Client: The target is a DUF2442 domain-containing protein from Actinomycetota, and the binder is a nanobody, with each chain numbered sequentially as shown.
Target sequence: MSAPYEIRAVEYLGGHRLRLTFADGLVGDVDLAERFAGRVGPMFESLRDADYFARVSIDEELGTIVWPNGADLAPDVLHDQAMSLT
Starting binder sequence: QVQLVESGGGLVQAGGSLRLSCAASRSISSFHLMGWYRQAPGKQRELVADILSSGSTNYADSVKGRFTIARDNAKNTAYLQMNSLKPEDTAVYYCNAGHKNWSGKRLWGQGTQVTVSS

Consultant: Every structure and every binding effect we discuss is a computational prediction, not a laboratory measurement.

Client: Take the starting design as the current lead. Choose one label for the variant combining S29D in CDR1, N58H in CDR2 and S103D in CDR3: beneficial, detrimental or neutral.

Consultant: Detrimental, by a large margin in the prediction. In the lead, the binder's N58 lies against target Y52 and R55, while S103 covers target A9 and pairs backbone to backbone with target V10. S29 has no steady target contact. With all three replacements, the binder no longer settles into a trustworthy position, and the contacts can't say which one is responsible. The lead stays as it is.

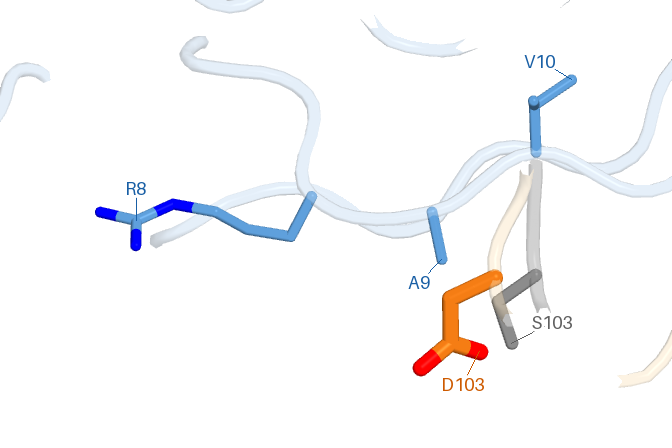
Close-up of S103D, with the old side chain in gray, the new one in orange and target residues R8, A9 and V10 in blue. These views use one predicted model apiece and draw its polar contacts as dashes; the text follows the consensus of the predictions, so the two can differ.

Client: Does the N58H variant, with that single CDR2 replacement, enhance binding of the binder to the target?

Consultant: No, it is predicted to reduce binding, and severely. N58 is a small polar residue resting on target Y52 and R55. Histidine brings a larger aromatic ring, and the predicted complex loses its defined arrangement. Extra size at a close contact may be part of the problem in this background, but that is only an inference. N58 stays.

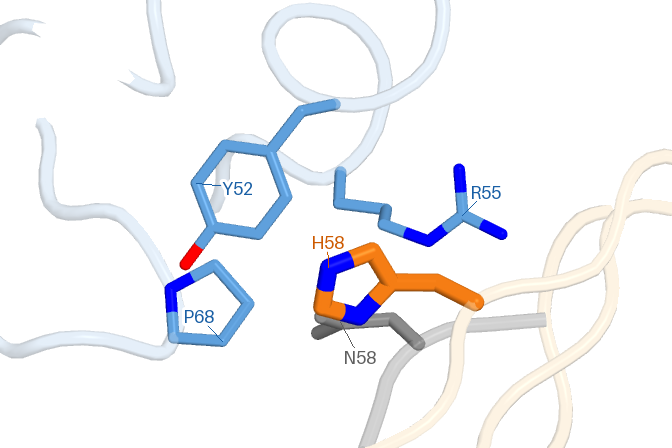
Close-up of N58H, with target residues Y52, R55 and P68.

Client: Does the variant with L52Q and N58S in CDR2 and S103Y in CDR3 compromise recognition of the target?

Consultant: Yes, recognition is predicted to be badly compromised. L52 and N58 both contact target R55 in the lead, N58 also touches target Y52, and S103 sits on target A9 beside its backbone pairing with V10. None of these contacts can be placed reliably afterwards. L52Q swaps a greasy side chain for a polar one, which may weaken its packing, but the three replacements can't be separated. The lead is unchanged.

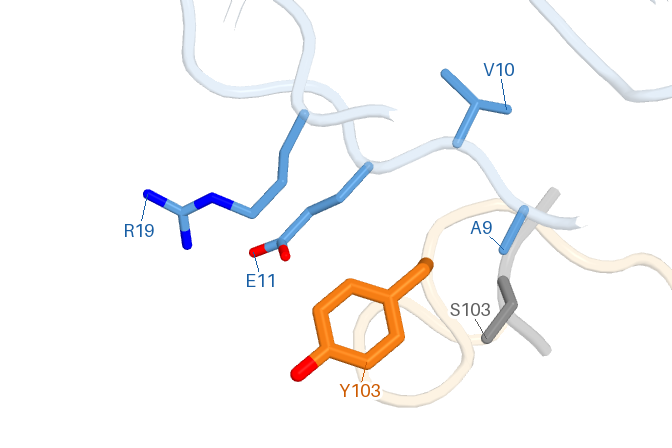
Close-up of S103Y, with target residues A9, V10, E11 and R19.

Client: Choose one label for the variant with I51K, T57D and N58D, all in CDR2: beneficial, detrimental or neutral.

Consultant: Detrimental, and heavily so in the prediction. I51 and T57 only graze target R55, whereas N58 packs against both R55 and Y52. The variant has no dependable binding position. I51K places a positive charge near the positive R55, a plausible source of repulsion. The two new acids might have been expected to suit that arginine, yet they don't rescue the group. All three positions revert.

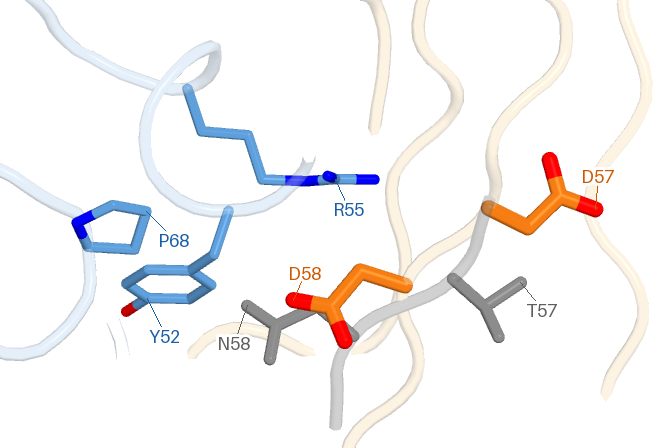
Close-up of N58D and T57D, with target residues Y52, R55 and P68.

Client: Does the variant with L52D and S56K in CDR2 and R106Y in CDR3 enhance binding?

Consultant: No, binding is predicted to fall sharply. In the lead, L52 packs on target R55, the backbone of S56 hydrogen-bonds to R55, and the side chain of R106 hydrogen-bonds to the backbone of R55 while resting on target S57. The prediction can't place any of these with confidence in the variant. S56K may add repulsion by bringing a second positive charge towards R55, though its share of the loss is unknown. The current lead remains.

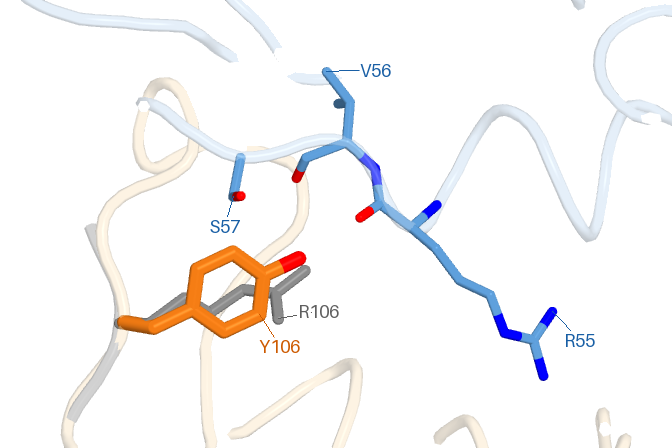
Close-up of R106Y, laid onto the earlier design's pose, with target residues R55, V56 and S57.

Client: Does L52F, on its own in CDR2, compromise recognition of the target?

Consultant: Yes, recognition is predicted to be strongly compromised. Leucine and phenylalanine are both greasy, so polarity isn't the issue here. L52 packs on target R55, and the likeliest reading is that the bulkier aromatic ring doesn't fit where leucine does. The variant's placement is too uncertain to show this directly. L52 is kept.

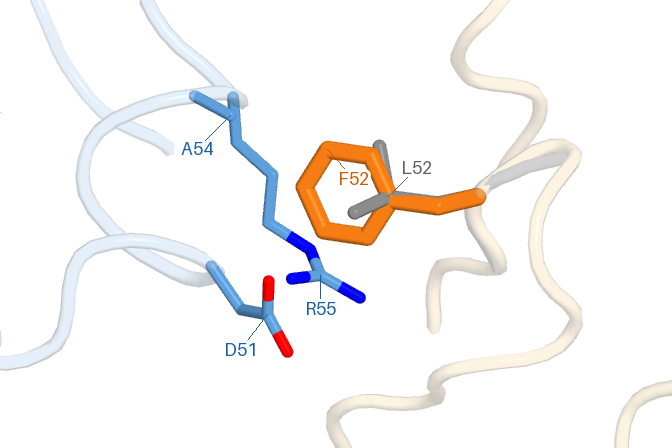
Close-up of L52F, laid onto the earlier design's pose, with target residues D51, A54 and R55.

Client: Choose one label for R106S, a single CDR3 replacement: beneficial, detrimental or neutral.

Consultant: Detrimental, with a large predicted loss. R106 reaches the backbone of target R55 with a side-chain hydrogen bond and also lies against target S57. Serine is much shorter and carries no charge, so it probably can't cover the same ground. No reliable arrangement survives in the prediction, and R106 stays.

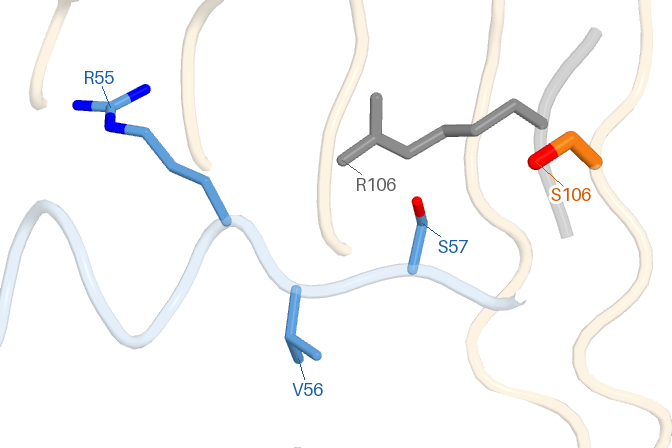
Close-up of R106S, with target residues R55, V56 and S57.

Client: Does the K105E variant, also a single CDR3 replacement, enhance binding?

Consultant: No, it is predicted to reduce binding drastically. K105 forms a salt bridge with target E60. Glutamate reverses the charge, so an attraction probably becomes a repulsion between two acids. The interface is no longer confidently predicted, and the lead keeps its lysine.

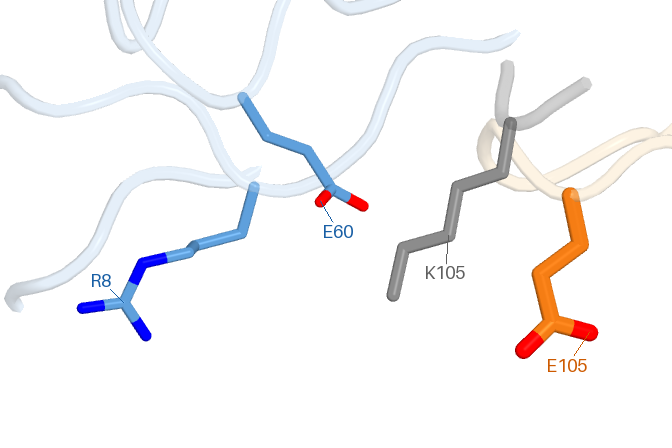
Close-up of K105E, with target residues R8 and E60.

Client: Does the variant with N58D in CDR2 and W102P and S103N in CDR3 compromise recognition?

Consultant: Yes, severely, according to the prediction. N58 gives up its established place on target Y52 and R55, and S103 its place beside target A9 and V10. W102 has no steady target contact in the lead, so contacts alone don't explain what its replacement does. With three changes and no credible position for the variant, the cause stays open. None is carried forward.

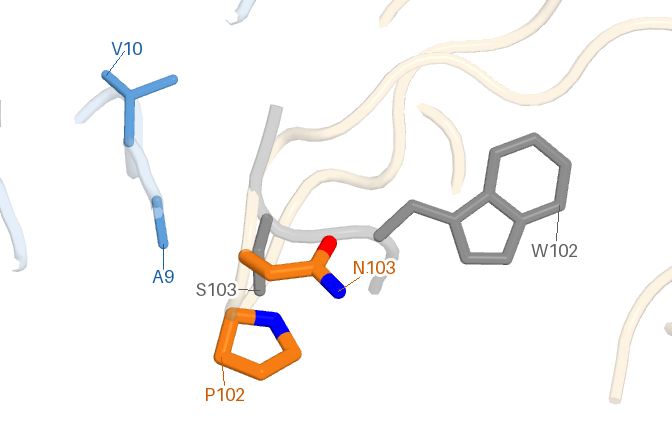
Close-up of S103N and W102P, with target residues A9 and V10.

Client: Choose one label for the variant with S56A in CDR2 and S103D and G104L in CDR3: beneficial, detrimental or neutral.

Consultant: Detrimental, again by a wide predicted margin. S56 contacts target R55 through its backbone, S103 meets target A9 and V10, and G104 pairs through its backbone with target V10 and I58. Leucine adds a sizeable side chain where glycine has none, so crowding at 104 is a reasonable suspicion, but the group doesn't isolate it. The starting design is still the current lead.

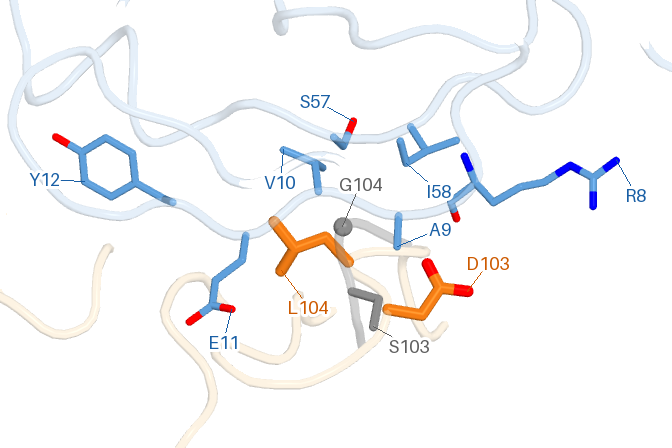
Close-up of G104L and S103D, with target residues R8, A9, V10, E11, Y12, S57 and I58.

Client: Does the variant with N58H in CDR2 and G98I and S103D in CDR3 enhance binding?

Consultant: Yes, it is predicted to enhance binding, and it becomes the current lead. H58 keeps the contacts with target Y52 and R55, and D103 keeps both the packing on A9 and the backbone pairing with V10. I98 now lightly touches target V56 and S57, where glycine had no steady contact. Elsewhere, the binder's H32 gains packing on target Y12, and K105 gains packing on I58 and E60. The R106 hydrogen bond to the backbone of R55 disappears, so the gain doesn't depend on it.

N58H failed alone, and N58H with S103D failed alongside S29D. That makes the greasy side chain at 98 a likely contributor, though G98I hasn't been tried by itself.

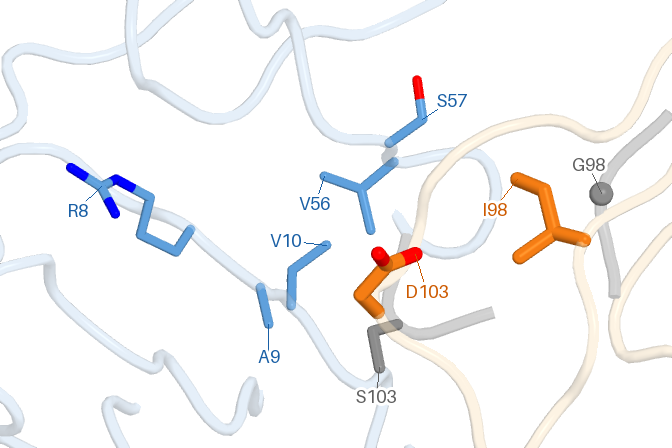
Close-up of S103D and G98I, with target residues R8, A9, V10, V56 and S57.

Client: The current lead now carries H58, I98 and D103. Does adding S29D in CDR1 compromise recognition?

Consultant: No, recognition is predicted to be essentially unaffected. Neither serine nor aspartate at 29 makes a steady target contact, so a new charge there probably has little to act on. S29 stays, because the replacement offers no clear gain.

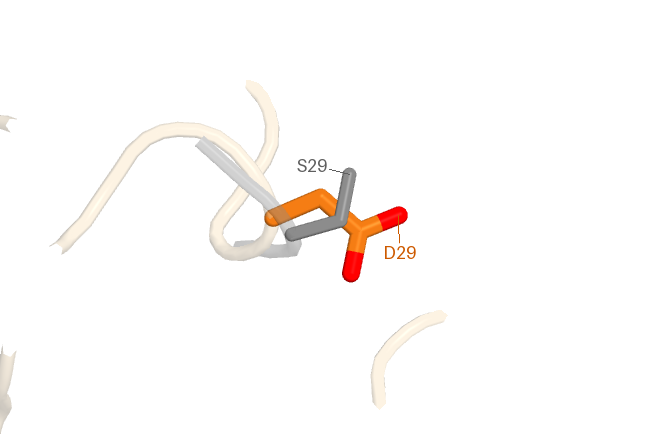
Close-up of S29D, where no target residue is close enough to be drawn.

Client: Choose one label for the variant with W102F, K105R and R106S, all in CDR3: beneficial, detrimental or neutral.

Consultant: Detrimental, with a very large predicted loss. In this lead W102 just brushes target V10, K105 packs on target I58 and E60 and keeps its salt bridge with E60, and R106 rests on target S57. The variant has no well-defined position. K105R preserves the positive charge, so lost charge at 105 can't be the explanation. R106S also failed alone in the starting design, which makes it a suspect here, not a proven cause. All three are dropped.

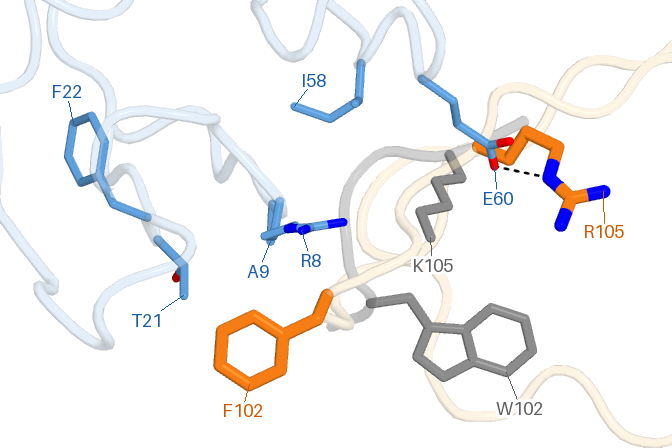
Close-up of K105R and W102F, with target residues R8, A9, T21, F22, I58 and E60.

Client: Does the variant with T57E and H58E in CDR2 and D103E in CDR3 enhance binding?

Consultant: No, it is predicted to reduce binding, though less drastically than the variants whose position is lost. E57 still grazes target R55, E58 still packs on Y52 and R55, and E103 still sits on A9 and pairs with V10. The visible loss is the packing of K105 on target I58. Three added or lengthened acids may disturb the local balance of charge, but the contacts don't settle it. The lead keeps T57, H58 and D103.

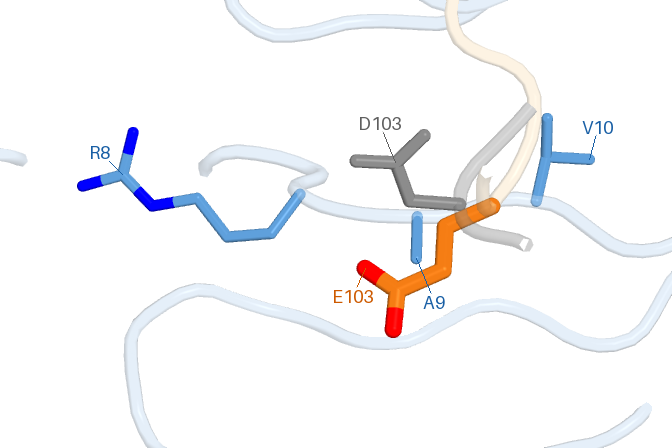
Close-up of D103E, with target residues R8, A9 and V10.

Client: Does W102L, a single CDR3 replacement, compromise recognition of the target?

Consultant: No, recognition is predicted to improve, and L102 joins the current lead. Tryptophan and leucine both make only slight contact with target V10, so direct contacts don't explain the gain. Leucine is smaller but still greasy, and it may simply sit more comfortably in the loop.

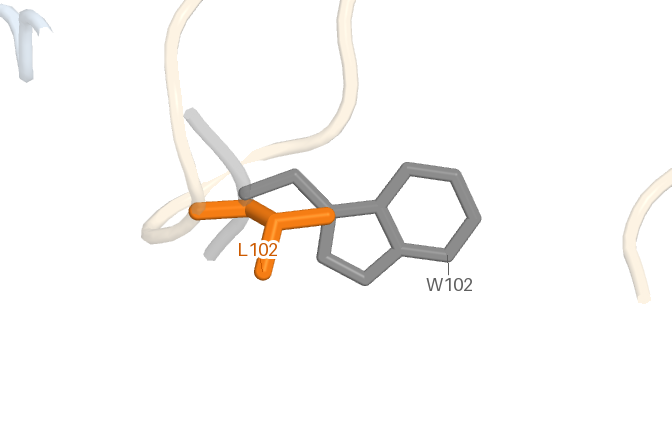
Close-up of W102L, where no target residue is close enough to be drawn.

Client: With L102 in the current lead, choose one label for S29D in CDR1: beneficial, detrimental or neutral.

Consultant: Neutral, in the prediction. Position 29 lacks a steady target contact before and after the replacement, which fits the absence of any clear effect. The lead keeps S29.

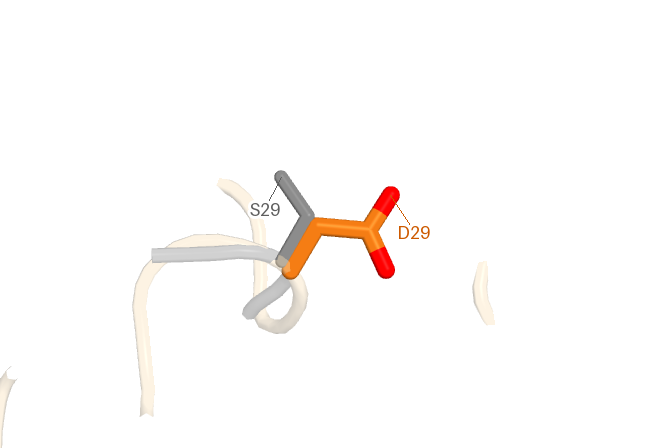
Close-up of S29D in the lead carrying L102, where no target residue is close enough to be drawn.

Client: Does the D50G variant, a single CDR2 replacement, enhance binding?

Consultant: No, binding is predicted to drop dramatically. D50 packs on target R55 and forms a salt bridge with it. Glycine has neither the negative charge nor a side chain to pack, so the loss of that attraction is the natural inference. The complex can no longer be placed reliably. D50 stays.

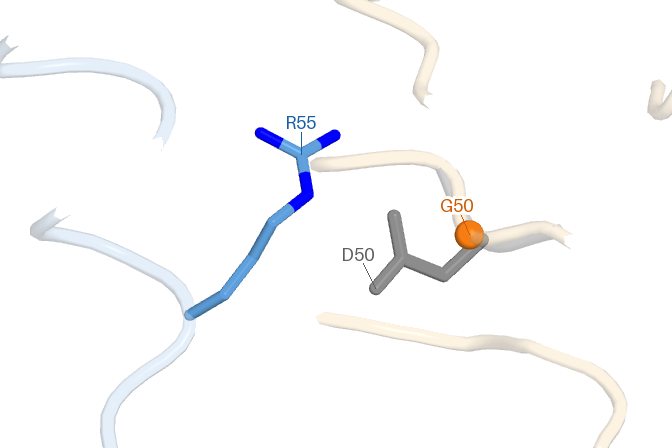
Close-up of D50G, laid onto the earlier design's pose, with target residue R55.

Client: Does the variant with L33M in CDR1, T57S in CDR2 and D103G in CDR3 compromise recognition?

Consultant: Yes, recognition is predicted to be greatly compromised, even though many contacts persist. M33 still packs on target R55, S57 still grazes it, and G103 still pairs with the backbone of V10. What goes is the packing of residue 103 on target A9, along with that of the framework's L47 on target P68. Glycine has no side chain to cover A9, which may matter, but the group doesn't prove it. The lead is unchanged.

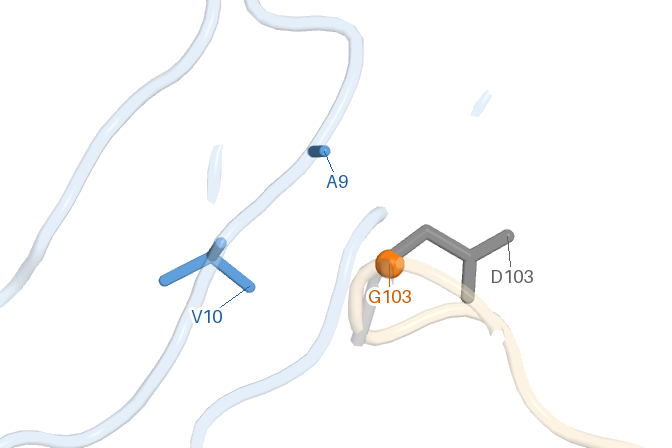
Close-up of D103G, with target residues A9 and V10.

Client: Choose one label for I98A, alone in CDR3: beneficial, detrimental or neutral.

Consultant: Detrimental, and strongly so in the prediction. In the current lead I98 packs on target S57, whereas alanine makes no steady contact. H32 also loses its packing on target Y12 and its side-chain hydrogen bond to the backbone of A54, and L47 comes away from P68. Alanine is probably too small to fill the space isoleucine occupies. I98 stays.

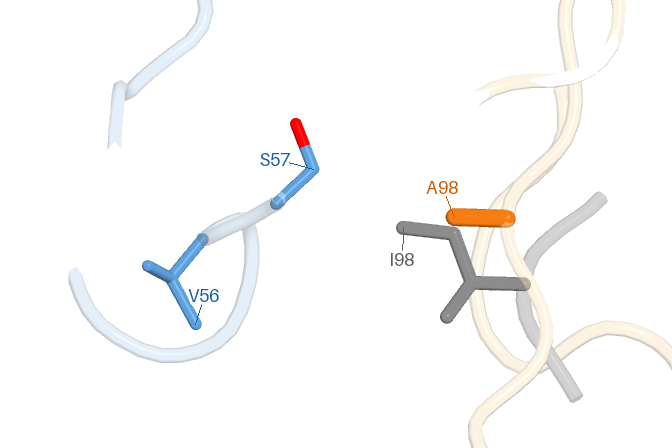
Close-up of I98A, with target residues V56 and S57.

Client: Which design is the overall best, and how does it differ from the start?

Consultant: It is the lead carrying N58H, G98I, W102L and S103D. It is predicted to be far better than the starting design, with moderate confidence in its interface.
Final binder sequence: QVQLVESGGGLVQAGGSLRLSCAASRSISSFHLMGWYRQAPGKQRELVADILSSGSTHYADSVKGRFTIARDNAKNTAYLQMNSLKPEDTAVYYCNAIHKNLDGKRLWGQGTQVTVSS

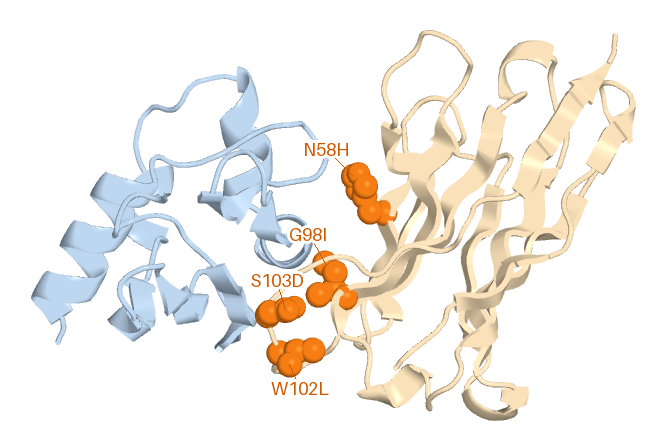
The whole final complex, with the target in pale blue, the binder in pale orange and the side chains that differ from the start as orange spheres.

Client: What does this target want from a binder?

Consultant: The predictions favor building around target R55. An acid at binder position 50 pairs with its charge, and leucine at 52 packs on it. Phenylalanine at 52 fails alone, while glutamine and aspartate appear only in failed groups. L33 also packs on R55, and S56 reaches it through its backbone, but neither position has been tested in isolation.

In CDR3, the predictions favor a positive residue at 105 facing target E60. Lysine is the safe choice: reversing its charge fails, and arginine is untested alone. Keep arginine at 106, where serine fails alone. Isoleucine at 98 is worth protecting, since trimming it to alanine is costly. Leucine at 102 is predicted to be better than tryptophan, for reasons the contacts don't reveal.

Client: And the positions where the evidence is mixed?

Consultant: Histidine at 58 and aspartate at 103 belong to the best design, but both depend on their surroundings. Histidine fails alone in the starting design, and aspartate appears in failed groups without I98. Position 103 seems to need a side chain that can cover target A9 while its backbone pairs with V10, though a longer acid there came with a loss in a group. Glycine at 104 is best left alone, as its only replacement, bulky leucine, was in a failed group.

Position 29 looks tolerant, with no steady contact and no clear effect from aspartate in either later lead. Above all, the predictions advise against removing the acid that meets R55, reversing the charge that meets E60, or changing the size of the greasy residues at 52 and 98.